# Reshaping a minibinder for a helix-turn-helix protein

The target is a helix-turn-helix protein from Actinobaculum suis, possibly one domain of a longer chain. The site lies mainly along its last helix and takes in its N-terminal end and a nearby loop with the helix that follows it.

Target sequence: MDVSAEIRAEMARQGVTVTEVAAAANVSRNWLSSRINGRVAIRLDDLGLVSQALNIPAYEFVRRASENRRCEAKAA

The starting design was an 84-residue minibinder: ESLLELSEEEEEEFSEKVVYLMKSGSMSMDEVIDFIEYFIELSDEQFRAALRRLGERVKHNERARKQFRAFRKLLYEIRKAANA

Predicted structure:
């Protein structure tokens, strides 16, 4: 599981749209959509912009993604 | 990769890969998570030593140094959260 899935989950939890988050991060909607849907890899700097826009520390998305990968590996 | 108990040769190969990706500026978050899983299993002393060695390898490359600082910040925060 990856960081993009965790970002999508947080957006759903907060009830915010791609358009709203992109505006808050000062990036285009296409920039954000391509990254959270997995078409473009999310880099360290990209995560910083998104985490700031969602008011969630960047490491929290990494922690969630890492835990889900470990859980999925055990289930497999 | 789920078992990151590596020989000295395997640890050097791992470190070379990390340095290469940091120098390129192309390290994805998937790769970051793979590397974090290695570091999270280390003792505090091993952790500090591994970061010091990695820092020495990248200190003369500005792009890699920036990537290393971002990666290190995430690592410290994740280990702190795991220990809380």
């Amino acid at each position: 599981m990856d960081v993009s899935a965790e970002i999508r989950a947080e957006m759903a939890r907060q009830g915010v749209t791609v358009t709203e988050v992109a505006a808050a991060a000062n990036v285009s909607r296409n920039w954000l959509s391509s990254r959270i849907n997995g078409r473009v890899a999310i880099r360290l700097d990209d995560l910083g912009l998104v985490s700031q826009a969602l008011n969630i520390p960047a490491y929290e998305f990494v922690r969630r993604a890492s835990e889900n990968r470990r859980c999925e590996a055990k289930a497999a | 990769e789920s078992l990151l108990e590596l020989s000295e040769e395997e640890e050097e190969e791992f470190s070379e890969k990390v340095v290469y990706l940091m120098k390129s500026g192309s390290m994805s978050m998937d790769e970051v998570i793979d590397f974090i899983e290695y570091f999270i299993e280390l003792s505090d002393e091993q952790f500090r030593a591994a970061l010091r060695r990695l820092g020495e390898r990248v200190k003369h490359n500005e792009r890699a140094r920036k990537q290393f600082r971002a990666f290190r910040k995430l690592l410290y925060e994740i280990r702190k959260a795991a220990n809380a």

All structures and binding effects described here came from a prediction model, and none from the laboratory.

At the start, binder helix 2 set M29 against target V3, I42, R43, L44 and L47, while its I33 and D34 met the target's last helix. Binder helix 4 covered target L44, A58, Y59 and V62. Each step made replacements in the current lead, the best design up to that point, and was compared with it.

## Step 1: M29->H/Q67->Y

With M29->H/Q67->Y, the design came out far behind in the prediction. The model found no reliable way to dock it. Binder M29 had filled a largely nonpolar patch that may suit a polar ring poorly, while Q67 had only grazed target L44 and D45. Either replacement could have been responsible.

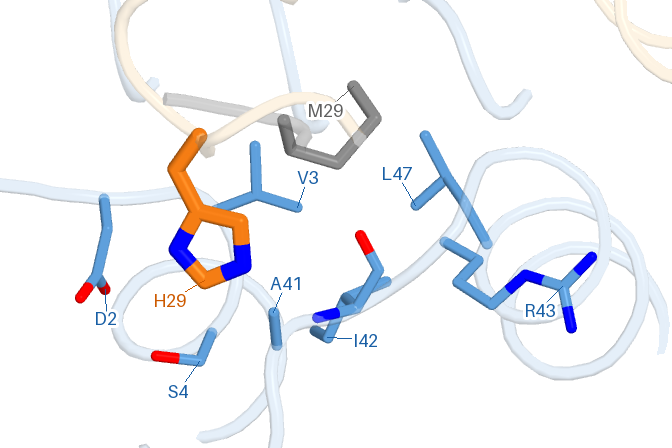
M29->H near target V3, I42 and R43, with the old side chain in gray, the new one in orange and target residues in blue. Here and below, any dashes link polar atoms that lie close in one sampled model; a bond that most other predictions lack is treated as absent in the text.

## Step 2: D34->N/L74->R

D34->N/L74->R was much less likely to bind, by the model, and had no dependable placement. Asparagine removed the charge behind the binder's salt bridge to target R69. Arginine put a charge where leucine had rested against target A58, Y59 and V62, which is plausibly costly on such a greasy surface.

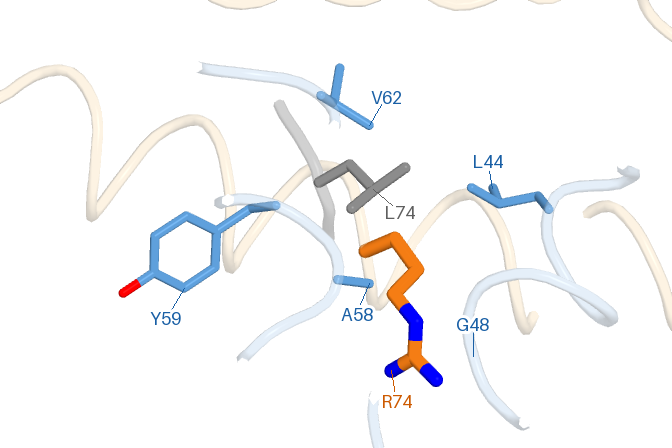
L74->R beside target A58, Y59 and V62.

## Step 3: I33->V/E37->R

The prediction put I33->V/E37->R level with the lead, and it was not kept. The smaller valine still met target S66 and R69 and added A65, while binder L74 lost touch with target V62. Position 37 stayed at the fringe with either charge.

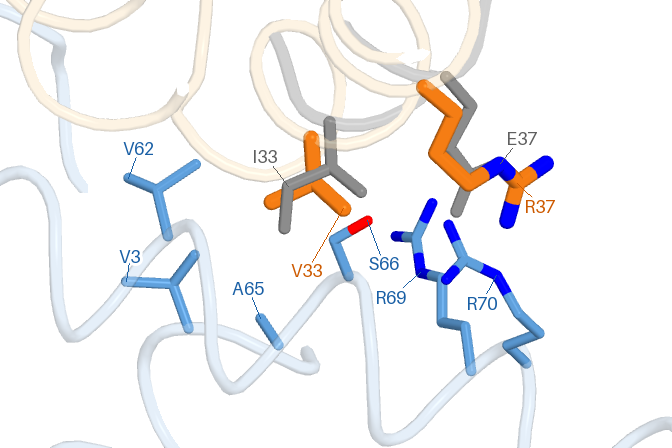
I33->V and E37->R along target A65, S66 and R69.

## Step 4: M29->Q/E37->D/Q67->H

M29->Q/E37->D/Q67->H scored far below the lead. The complex was too uncertain to read contacts from. Binder E37 and Q67 had been marginal, so suspicion falls on the polar amide placed among target V3, I42 and L47, though it was not tested alone.

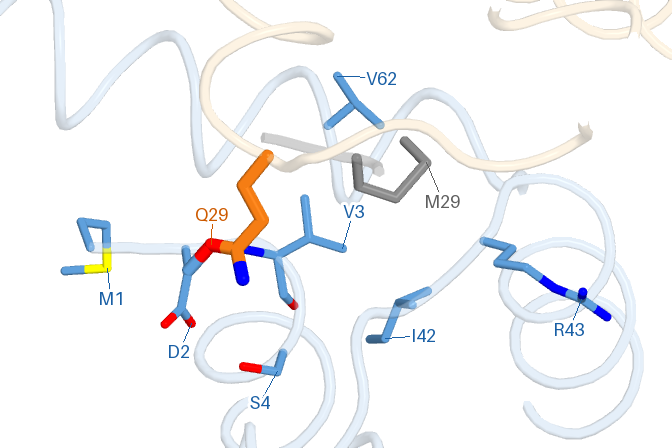
M29->Q near target V3, I42 and R43.

## Step 5: M29->S/E77->I

The model rated M29->S/E77->I far less likely to bind and could not settle on a pose. Serine traded the binder's nonpolar methionine for a short, polar side chain. Isoleucine replaced a glutamate that had lain against target Y59, so both helices changed at once.

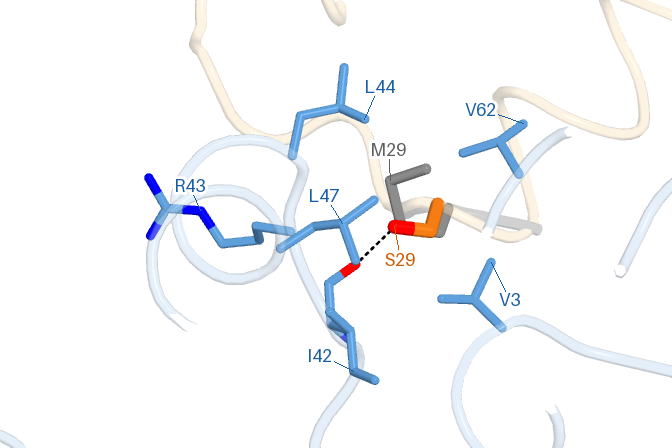
M29->S facing target V3, I42, L44 and L47.

## Step 6: Q67->I/E77->R

Q67->I/E77->R also fell far behind in the prediction, with no trustworthy arrangement of the chains. Binder Q67 had contributed little, but E77->R reversed a charge next to target Y59. The target carries R63 one helical turn away, so repulsion is a possible cause.

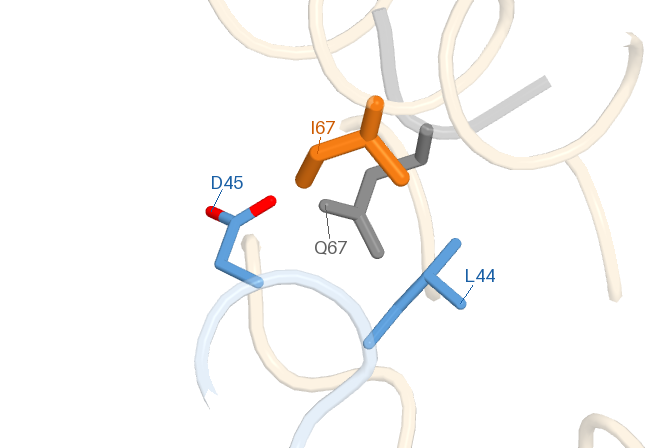
Q67->I near target L44 and D45.

## Step 7: E37->K/E77->I

E37->K/E77->I scored far below the lead, which was still the starting design. Again no credible complex emerged. Binder position 37 had tolerated a positive charge in step 3, which points tentatively to the branched, nonpolar isoleucine at 77 as a poor substitute beside target Y59.

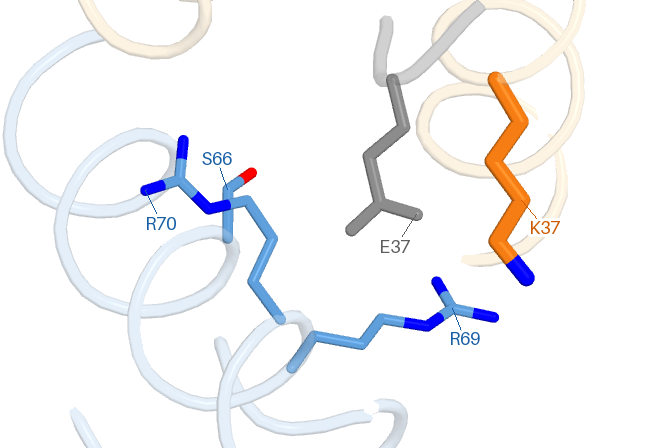
E37->K near target S66, R69 and R70.

## Step 8: M27->L/M29->A/I33->V

M27->L/M29->A/I33->V came out ahead in the prediction and became the current lead. Binder A29 gave up most of methionine's contacts but kept target V3 and the backbone hydrogen bond to I42. Binder V33 and V32 now reached target V62, which L74 left, and D30 bonded to the backbone of target V3. Binder L27 remained peripheral.

Smaller nonpolar side chains may have let helix 2 sit more snugly, though the credit belongs to the set.

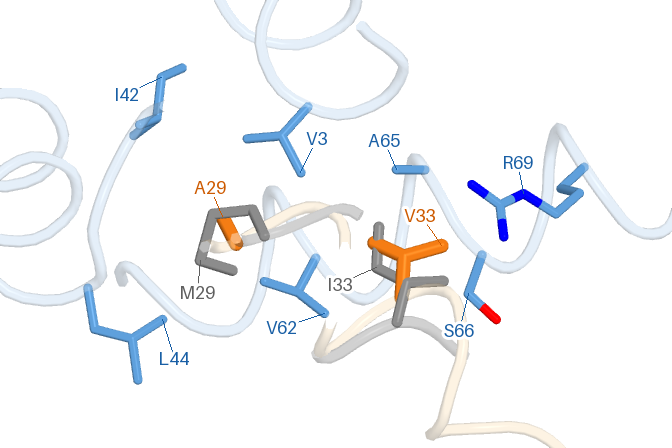
M29->A and I33->V against target V3, I42, V62 and S66.

## Step 9: E37->T/A82->E

By the model, E37->T/A82->E was more likely to bind, and both replacements were carried forward. Where glutamate had only brushed target R70, binder T37 hydrogen-bonded to S66 and leaned against R69. Binder A82 had lacked a steady partner, whereas E82 lay along target R63 and formed a salt bridge with R70. An acid is a natural match for this arginine-rich helix. Binder V32 lost contact with target L44.

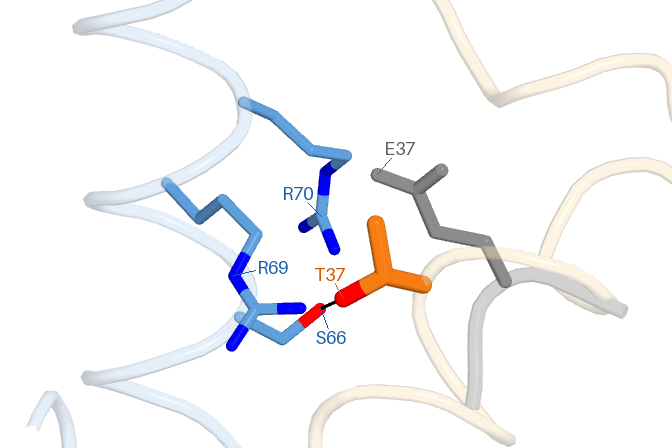
E37->T beside target S66, R69 and R70.

## Step 10: D34->A/I36->M

D34->A/I36->M scored below the current lead and was dropped. Alanine lost the salt bridge to target R69 and hardly reached that residue, while methionine stayed as distant from target S66 as isoleucine had been. A new contact between binder A70 and target L44 apparently did not compensate.

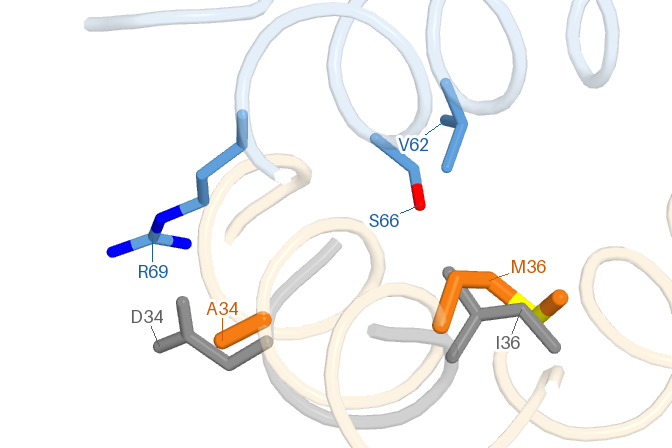
D34->A and I36->M near target S66 and R69.

## Step 11: S26->R/D30->E

S26->R/D30->E moved ahead in the prediction and took over as the lead. Binder D30 had hydrogen-bonded to the backbone of target V3. The longer E30 bonded to the backbone of M1, D2 and V3 and made a salt bridge with R69, although it remained near the like-charged D2. Extra reach is a plausible explanation, since binder R26, like the serine before it, only skimmed target R43.

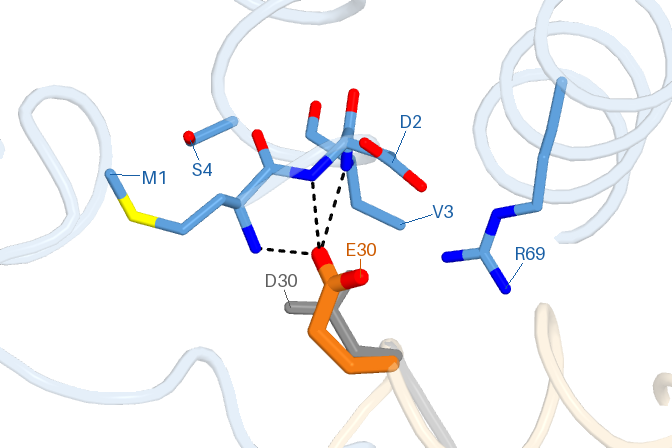
D30->E among target M1, D2, V3 and R69.

## Step 12: V33->L/T37->E/I40->Y

V33->L/T37->E/I40->Y made no real difference to predicted binding, so the lead stood. Binder L33 extended to target D2 and R69, and E37 exchanged the S66 hydrogen bond for a salt bridge with R69. Tyrosine met target R70 as isoleucine had. Binder E82 lost a salt bridge it had by then formed with target R63, so gains and losses may have cancelled.

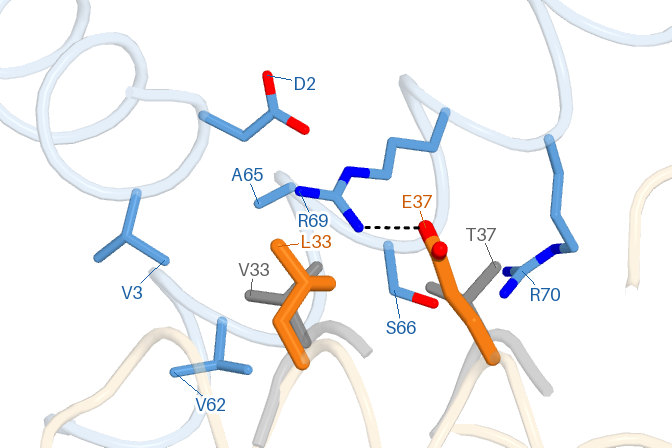
V33->L and T37->E along target V62, S66 and R69.

## Step 13: G25->Y/I78->W

The model judged G25->Y/I78->W less likely to bind, and it was set aside. Binder Y25 gained contact with target R43 and a hydrogen bond to D45, while W78 met the same Y59, V62 and R63 as isoleucine. Elsewhere, the binder gained contacts around target L44 and D45, but V32 left V62, T37 lost its bond to S66 and L74 left L44. The bulkier residues may have shifted it off the target's last helix.

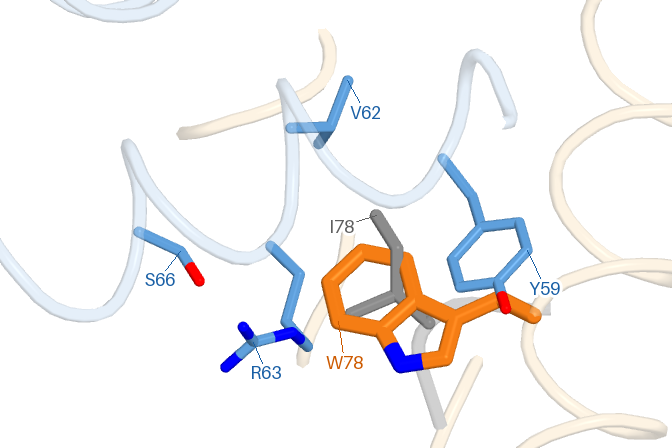
I78->W against target Y59, V62 and R63.

## Step 14: A70->E/F71->D

A70->E/F71->D landed far below the lead in the prediction and yielded no convincing pose. Both original binder residues had sat loosely near target L44. Acids are poor neighbors for a leucine, and removing phenylalanine may also have disturbed the binder's own core.

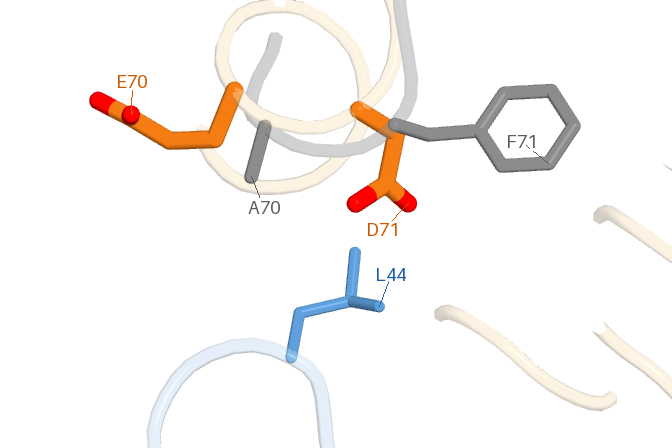
A70->E and F71->D near target L44, with the variant overlaid on the current lead's pose.

## Step 15: L75->A/I78->V

L75->A/I78->V scored above the current lead and replaced it. Binder V78 kept isoleucine's contacts with target Y59, V62 and R63, and position 75 had no steady partner before or after. Binder I36 now met target S66, L74 moved from target L44 to V62, and E30 stopped resting against target M1. Trimming helix 4 may have eased the fit along the target's last helix.

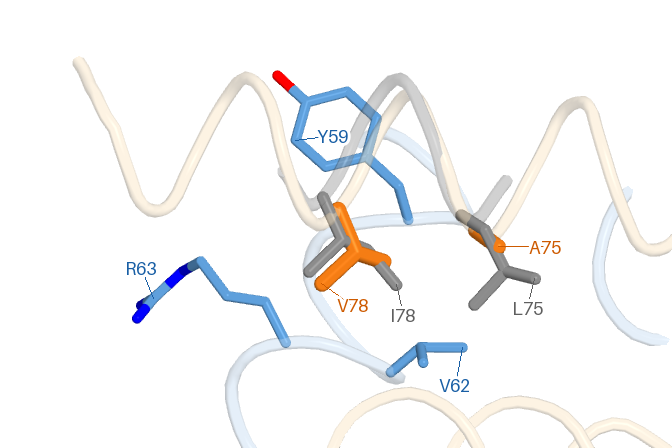
I78->V and L75->A near target Y59, V62 and R63.

## Step 16: S15->R/M22->R/L74->I

S15->R/M22->R/L74->I was far less likely to bind, by the model. Binder I74 kept target Y59 and V62 but swapped A58 for L44, and neither arginine in helix 1 engaged the target. The binder gained contacts at target D2, I42 and L44 while losing others at Y59, S66 and R70. These shifts do not readily explain so large a drop.

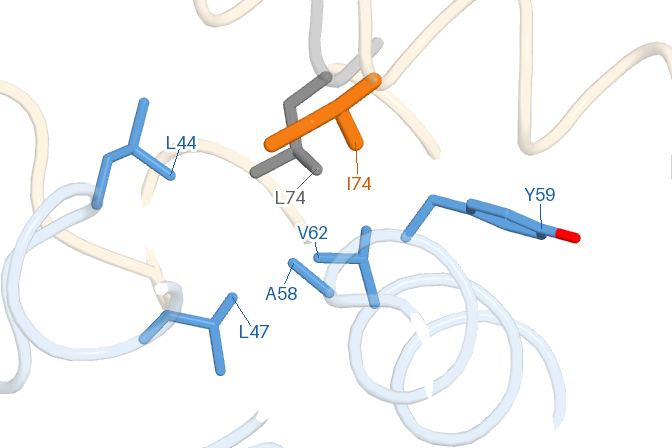
L74->I among target L44, A58, Y59 and V62.

## Step 17: K66->R/E77->Q

K66->R/E77->Q tied with the lead in the prediction and was not adopted. Binder position 66 stayed away from the target, and Q77 lay against target Y59 as glutamate had. This suggests that position 77 can do without its charge if it keeps a similar shape and polarity.

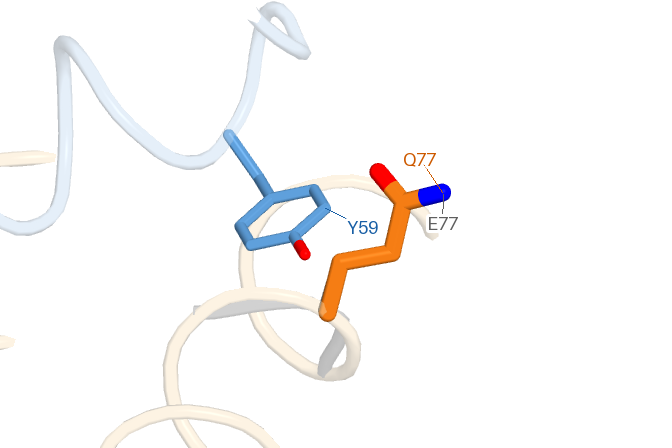
E77->Q beside target Y59.

## Step 18: L3->I/D34->W

With L3->I/D34->W, predicted binding was about the same, and the lead stayed. Binder I3 made fuller contact with target A73 and reached K74, while E30 added bonds to the target's N-terminal backbone. Binder W34 gave up the salt bridge but rested against target R69. Aromatic rings pair well with arginine, which may explain why this design held up when the one with alanine did not.

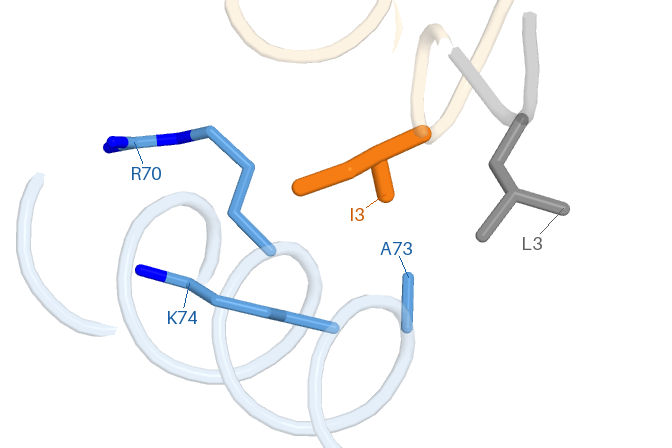
L3->I near target R70, A73 and K74.

## The resulting design

The best design came from step 15 and was far more likely to bind than the start, by the model, with a confidently predicted interface. It carried S26->R/M27->L/M29->A/D30->E/I33->V/E37->T/L75->A/I78->V/A82->E.

Final sequence: ESLLELSEEEEEEFSEKVVYLMKSGRLSAEEVVDFITYFIELSDEQFRAALRRLGERVKHNERARKQFRAFRKLAYEVRKAENA

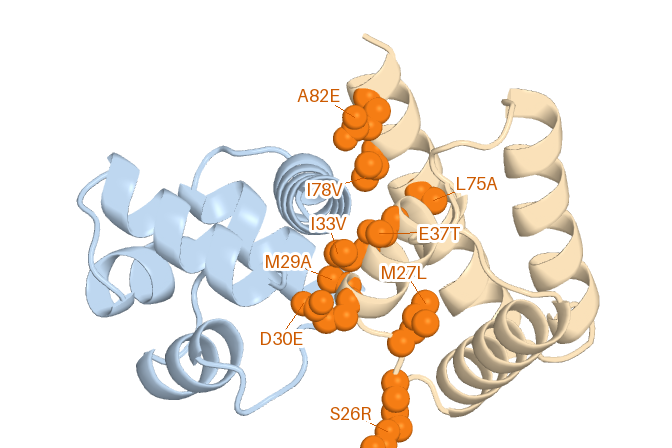
The whole final complex, with the target in pale blue, the binder in pale orange and side chains that differ from the start as orange spheres.

## What this target wants from a binder

The predictions favored compact nonpolar side chains at the center. Binder A29 sat against target V3 with its backbone bonded to I42, V32 and V33 met target V62, and L74 and V78 covered target Y59 and V62. Leucine was also tolerated at 33.

Around that center, they favored polar partners: binder E30 for the target's N-terminal backbone, T37 for S66, and E82 for R63 and R70. Target R69 accepted either aspartate or tryptophan at binder position 34, and Y59 accepted glutamate or glutamine at 77.

The model disfavored designs with polar residues at binder position 29, asparagine or alanine at 34, acids at 70 and 71, arginine or isoleucine at 74 or 77, or bulky rings at 25 and 78. Every design that replaced binder Q67 also fell far behind. Each of these replacements came with others, so they are cautions about combinations rather than firm rules for single residues.